Editing an antibody against a phosphopantetheine-binding protein

The target was a small phosphopantetheine-binding protein from Bacillales.

Target sequence: MNINVMDVLLEIIKKYYKQSSDIEINKNTKIKTLKFDSISFIRIIVEIEERLNIQFDDDFLLIEKYEILGDLEKYVLQKLNDSRT

Starting antibody, heavy and light variable domains: VH: QVQLQQSGPELVKPGASVKISCKASGYTFTLYTLSWVKQRPGEGPEWIGRIYPLIGHASSTGKFKDKATLTADKSSNTAYIHLSSLTSEDSAVYFCARRIDSYSLAYWGQGTTLTVSS VL: DIQMTQSPASLSASVGEAVTITCRLSENSGKYLAWYQQKQGKSPQLLVYRASNLAEGVPSRFSGSGSGTQFSLKINSLQPEDFGTYYCQHSYGLPWTFGGGTKLEIK

This is the structural model for those sequences.
Amino acid sequence: MNINVMDVLLEIIKKYYKQSSDIEINKNTKIKTLKFDSISFIRIIVEIEERLNIQFDDDFLLIEKYEILGDLEKYVLQKLNDSRT
Amino acid sequence: QVQLQQSGPELVKPGASVKISCKASGYTFTLYTLSWVKQRPGEGPEWIGRIYPLIGHASSTGKFKDKATLTADKSSNTAYIHLSSLTSEDSAVYFCARRIDSYSLAYWGQGTTLTVSS
Amino acid sequence: DIQMTQSPASLSASVGEAVTITCRLSENSGKYLAWYQQKQGKSPQLLVYRASNLAEGVPSRFSGSGSGTQFSLKINSLQPEDFGTYYCQHSYGLPWTFGGGTKLEIK
Repeated sequence: MNINVMDVLLEIIKKYYKQSSDIEINKNTKIKTLKFDSISFIRIIVEIEERLNIQFDDDFLLIEKYEILGDLEKYVLQKLNDSRT
Repeated sequence: QVQLQQSGPELVKPGASVKISCKASGYTFTLYTLSWVKQRPGEGPEWIGRIYPLIGHASSTGKFKDKATLTADKSSNTAYIHLSSLTSEDSAVYFCARRIDSYSLAYWGQGTTLTVSS
Repeated sequence: DIQMTQSPASLSASVGEAVTITCRLSENSGKYLAWYQQKQGKSPQLLVYRASNLAEGVPSRFSGSGSGTQFSLKINSLQPEDFGTYYCQHSYGLPWTFGGGTKLEIK
């Protein structure tokens, strides 16, 4: 796979992360600790969809579907692979 | 039950603009994207674009980028398509439609007939 | 943009017969292909999603198959209510596109 999905996700997430703490954000980061509201999370998803040319299922627009950032990565990888088969 | 109720038929002159509405009920309007589809008489459907109502983000095909503007009013559960600089080529039935998770359009409005005539 | 070629463009068949409609895509769409039925003056109605899954309430005489670039809709034992126009539609990436349609006339 020539695309590093986690690098794309981190780039997008850092655009919307407004807290002053210098925490490391990686695949093990619990998404709830990032304190995104529903609006910010949908904006993150839209940017992911546009950059990677994928489409999220409606239930997966909900931040509660993801415990850690790695869960979001796995879902995005699934959507990329569904498109290629 | 999901329902999409569209505004009534429109008869307009070339050069004018029109706004077609789609009122949603039976589901949480802000959690699902809504698509607009154009269908000219005797032709197949043509996807115009979609909107995410919660944030007001819309995307449309390049063909419709300068023709159609998609908006949503969260307080009234209503989506709109605004069509500008109308010509006879814009005469068609316009549908709003909501997808299911498999990205298929499972719920359709009844359609709004637009006639552009001098 | 993925181009879609739907065939045949029109078809006449008798009640009780079986028919097959095909849809070919210019690019691989995986399984993101849907079929719709549209009766004159009405909205399209979803029949099949993800190539082979019947939508809620659709009779089992309808079936979809295929993957990648070639897909088919089969209707076994045609009924009078199956008259109308059928469209395929891909939903792999944006923009979504529809086939040109197949008009089915029941004798």

The site ran from a helical face bearing I39, I42, V46, E49 and E50, through a loop containing Q55, to acidic D58 and the C-terminal residues K79 and D82. Antibody residues are marked heavy or light and numbered sequentially along each chain; unmarked residues are the target's. All structures and effects on binding came from a prediction model and are presumably reasonable guesses, but none was measured. Each trial was compared with the parent, the best design up to that point.

Trial 1. Heavy Y52E replaced a CDR-H2 tyrosine that lay against V46 and hydrogen-bonded to E49. The calculation strongly disfavored it, and the model could no longer place the antibody reliably. Glutamate probably gave up the nonpolar contact while bringing a negative charge close to E49.

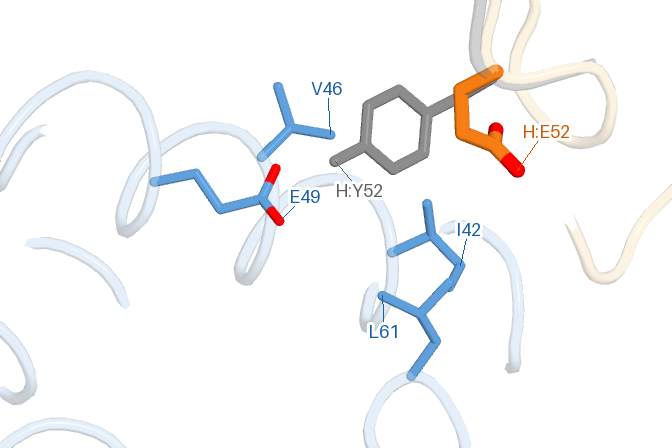
Heavy Y52E laid onto the parent's pose near target I42, V46, E49 and L61, with the old side chain gray, the new one orange and target residues blue. Each close-up shows one of several predicted models, with close polar atoms joined by dashes; the text counts only contacts that most of the models share.

Trial 2. Heavy I55V shortened a CDR-H2 side chain that rested on I39, I42 and R43. This edit was heavily disfavored and left the binding pose uncertain. Valine is only one carbon smaller, so the helical face may have needed isoleucine's full reach.

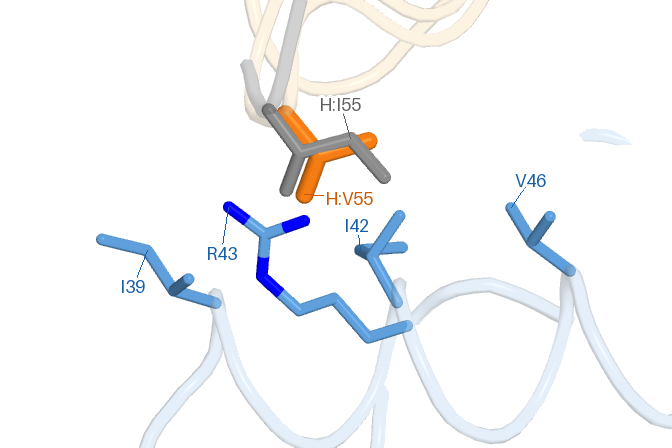
Heavy I55V beside target I39, I42, R43 and V46.

Trial 3. Light G30D added a side chain in CDR-L1, where glycine had grazed D82, S83 and T85. The calculation disfavored it by a wide margin, finding no dependable pose. Crowding or repulsion from D82 could have been responsible.

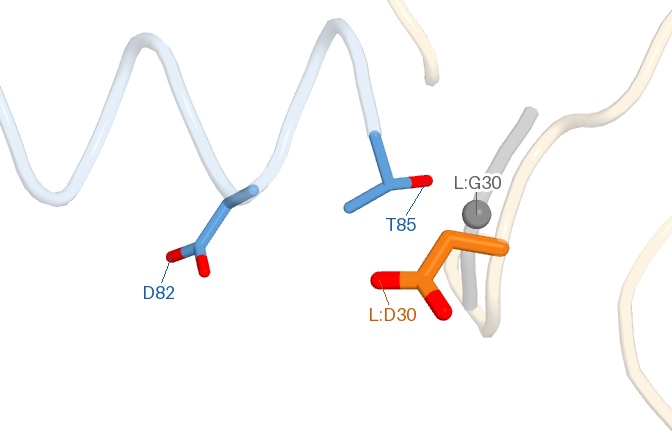
Light G30D near target D82 and T85.

Trial 4. Heavy Y52R put a positive charge in place of the tyrosine contacting V46 and E49. It was strongly disfavored, with no trustworthy complex. Arginine could in principle pair with E49, but the poor showing of both charges suggested that tyrosine's flat ring and hydroxyl mattered more.

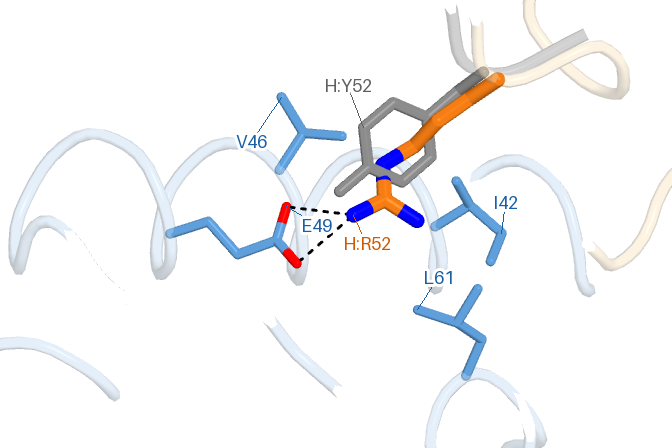
Heavy Y52R among target I42, V46, E49 and L61.

Trial 5. Heavy I55G and heavy R99H were made together. The isoleucine had covered I39, I42 and R43, while the CDR-H3 arginine formed a salt bridge with D58 and a hydrogen bond to the F56 backbone. The pair was sharply disfavored, and the pose became unreliable. Glycine removed the nonpolar contact, and histidine is shorter than arginine and mostly neutral, so either edit could have hurt.

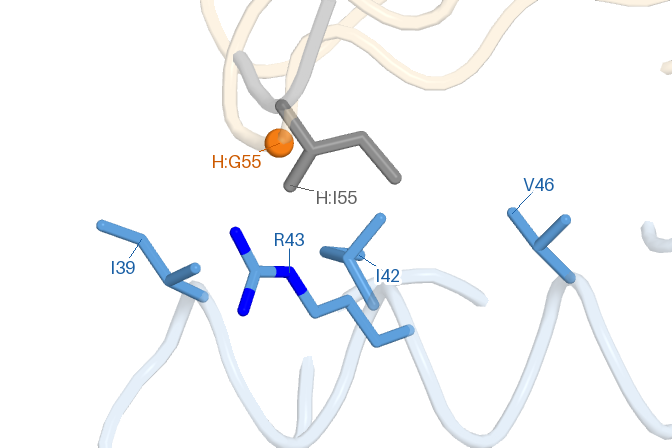
Heavy I55G, one of the paired edits, beside target I39, I42, R43 and V46.

Trial 6. Light L94N changed a CDR-L3 leucine that only brushed N53 and Q55. The calculation favored it, and it entered the parent. The new residue's backbone hydrogen-bonded to N53, and heavy S59 gained a bond to E50, although the salt bridge from heavy R50 to E49 disappeared. A small amide may have suited this polar loop, but a backbone bond does not by itself explain a side-chain preference.

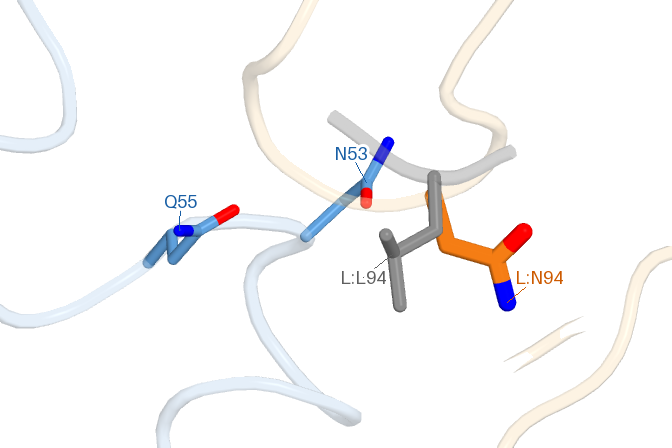
Light L94N next to target N53 and Q55.

Trial 7. Light Y32K replaced a CDR-L1 tyrosine that hydrogen-bonded to K79 and D82 and leaned on the latter. It was disfavored. Lysine still lay against D82 and bonded to its backbone, but formed no salt bridge and lost the link to K79. A positive charge was probably a poor neighbor for that target lysine.

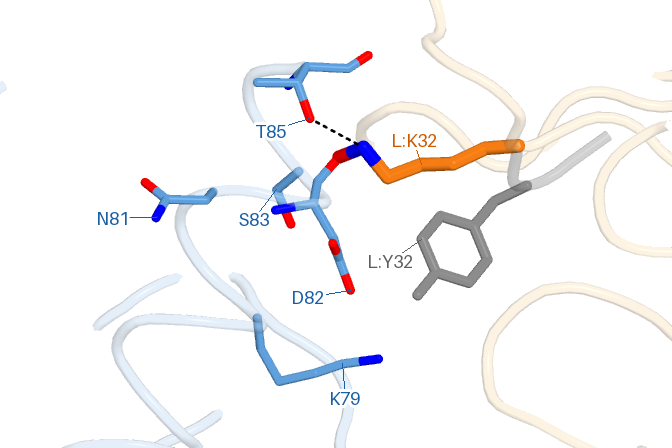
Light Y32K with target K79, N81, D82, S83 and T85.

Trial 8. Light K31I altered a CDR-L1 lysine with no lasting target contact, and light N94L undid the edit whose backbone had reached N53. The calculation strongly disfavored the combination and settled on no clear pose. Losing the asparagine may have contributed, but this trial could not separate the edits.

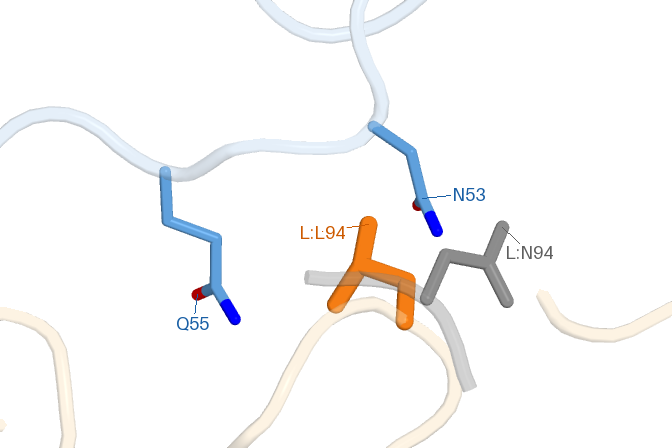
Light N94L, one of the paired edits, near target N53 and Q55.

Trial 9. Heavy S59G removed the CDR-H2 hydroxyl that bonded to E50. The result was heavily disfavored, with the antibody's placement in doubt. Besides deleting that bond, glycine may have loosened the stretch of chain carrying heavy I55 and heavy H57.

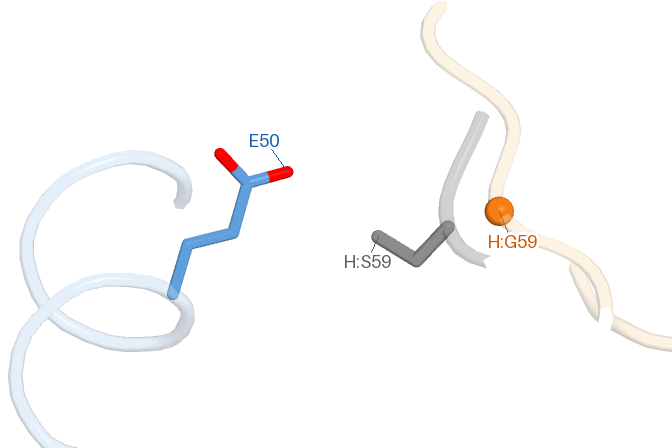
Heavy S59G beside target E50.

Trial 10. Heavy R50F exchanged a CDR-H2 arginine, by then only skimming Q55, for an aromatic ring. The calculation disfavored the exchange. Phenylalanine found no stable contact, and heavy H57 and heavy S59 lost interactions with E50. Removing a positive charge near this acidic helix was a plausible cause.

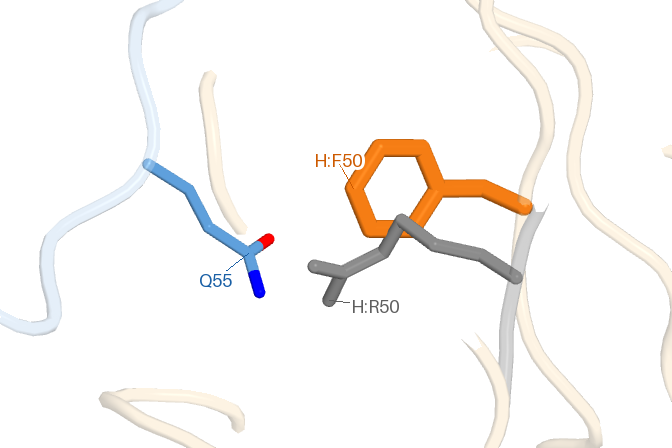
Heavy R50F near target Q55.

Trial 11. Light N53Y changed a CDR-L2 residue without a regular target contact, while light N94L replaced the asparagine whose backbone bonded to target N53. Together they were strongly disfavored and gave no credible pose. The edit shared with trial 8 cast suspicion on light N94L, without clearing the tyrosine.

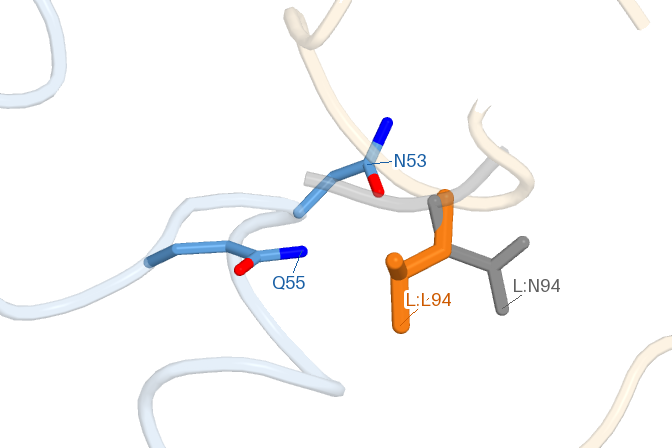
Light N94L, one edit of this pair, with target N53 and Q55.

Trial 12. Light K31I was combined with light P95V in CDR-L3; neither old residue had consistently touched the target. The calculation strongly favored the pair, and both edits were carried forward. Light I31 settled against D82, and their backbones hydrogen-bonded, while light V95 made no steady contact. Heavy T33 gained a bond to D58 and heavy Y52 reached L61, though heavy S59 released E50. Replacing proline may have let CDR-L3 relax and the antibody reseat, but the gain could not be assigned to either edit alone.

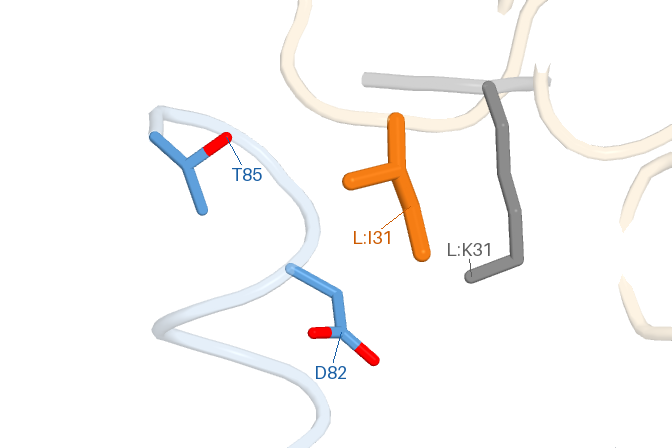
Light K31I, one of the paired edits, near target D82 and T85.

Trial 13. Light N94L was tried alone, at a point when the asparagine hydrogen-bonded to Q55. It was disfavored by the calculation. Leucine touched E49, E50 and N53 and made the backbone bond to N53, but light I31 lost D82 and heavy T33 lost its bond to D58. A greasy side chain among polar residues apparently shifted the fit elsewhere. This variant differed from trial 8's only by light P95V, yet held a pose, hinting that the valine helped.

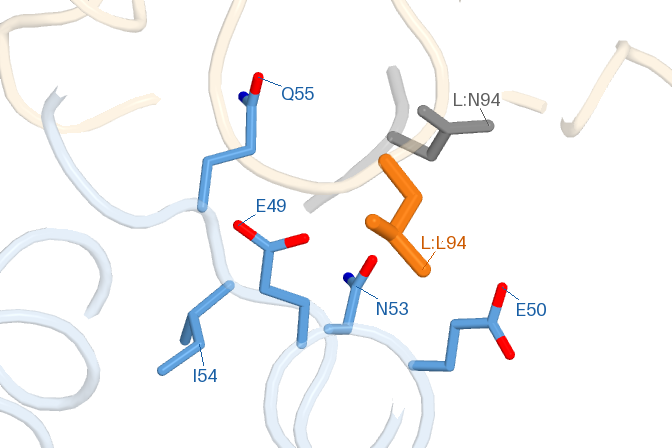
Light N94L among target E49, E50, N53, I54 and Q55.

Trial 14. Light Y32F removed the hydroxyl from a tyrosine that bonded to K79 and rested on D82. The calculation disfavored it. The ring kept D82 and reached S83, and heavy Y103 picked up bonds to K79 and D82, but light I31 lost its backbone bond. Together with trial 7, this suggested that the position needed both ring and hydroxyl.

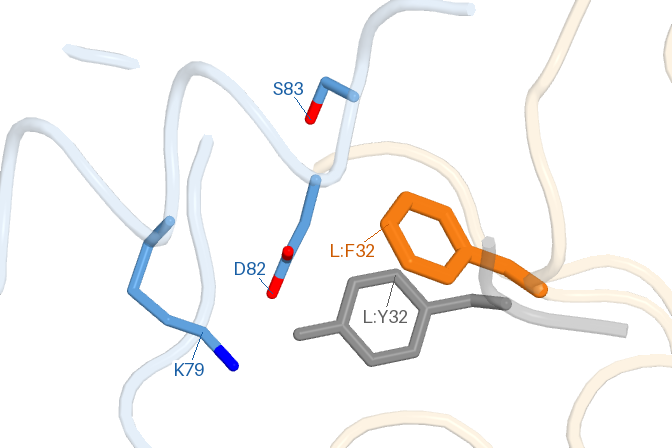
Light Y32F beside target K79, D82 and S83.

Trial 15. Light G30I put a branched side chain where glycine lightly touched D82, S83 and R84. This edit was disfavored. Isoleucine made contact with D82, but light Y32 lost its bond to K79. Since aspartate had also fared poorly, the loop probably needed glycine's small size or backbone freedom.

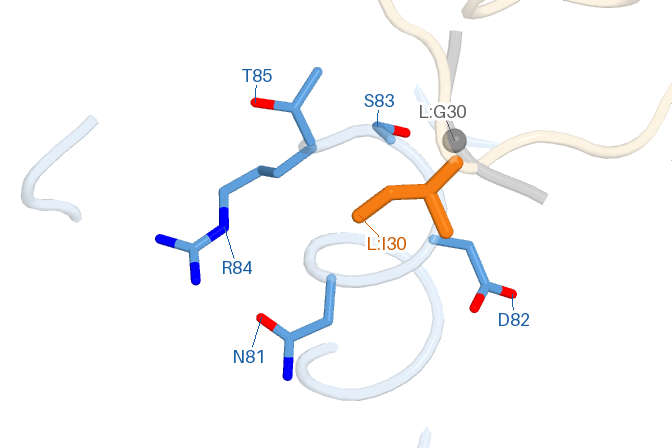
Light G30I with target N81, D82, S83, R84 and T85.

Trial 16. Heavy T30V swapped a hydroxyl for a methyl group at a CDR-H1 position with no persistent target contact. The calculation favored it, and it was kept. Valine made no steady contact either, so the contacts did not explain the gain.

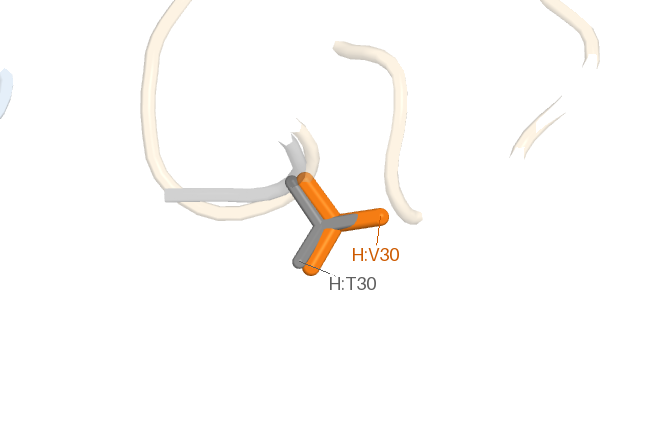
Heavy T30V, with no target residue close enough to be drawn.

The design from trial 16 was the best overall, carrying heavy T30V and light K31I, L94N and P95V. It was strongly favored over the start, and its predicted interface was confident.

Final antibody: VH: QVQLQQSGPELVKPGASVKISCKASGYTFVLYTLSWVKQRPGEGPEWIGRIYPLIGHASSTGKFKDKATLTADKSSNTAYIHLSSLTSEDSAVYFCARRIDSYSLAYWGQGTTLTVSS VL: DIQMTQSPASLSASVGEAVTITCRLSENSGIYLAWYQQKQGKSPQLLVYRASNLAEGVPSRFSGSGSGTQFSLKINSLQPEDFGTYYCQHSYGNVWTFGGGTKLEIK

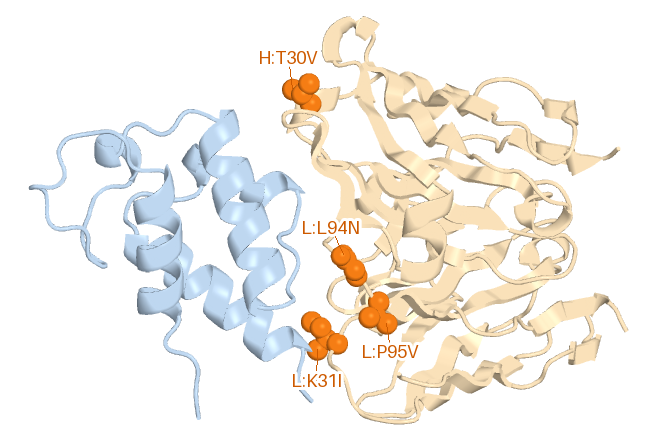
The final complex, with the target pale blue, the antibody pale orange and side chains that differ from the start as orange spheres.

On the target's helical face, the predictions favored nonpolar cover from heavy L54 and a full-length heavy I55 over I39 and I42, with tyrosine at heavy 52 spanning V46, L61 and E49. The center called for polar partners. In the final model, Q55 bonded with heavy R50, Y52, R99, S102 and Y103, while D58 was held by heavy Y32, T33 and the positive charge of heavy R99.

Near K79 and D82, the predictions favored tyrosine at light 32 and glycine at light 30. They also favored isoleucine at light 31 together with valine at light 95, asparagine over leucine at light 94, and valine at heavy 30. The edits to avoid were a charge at heavy 52, a smaller residue at heavy 55, glycine at heavy 59, phenylalanine at heavy 50, a side chain at light 30, and loss of the hydroxyl-bearing ring at light 32.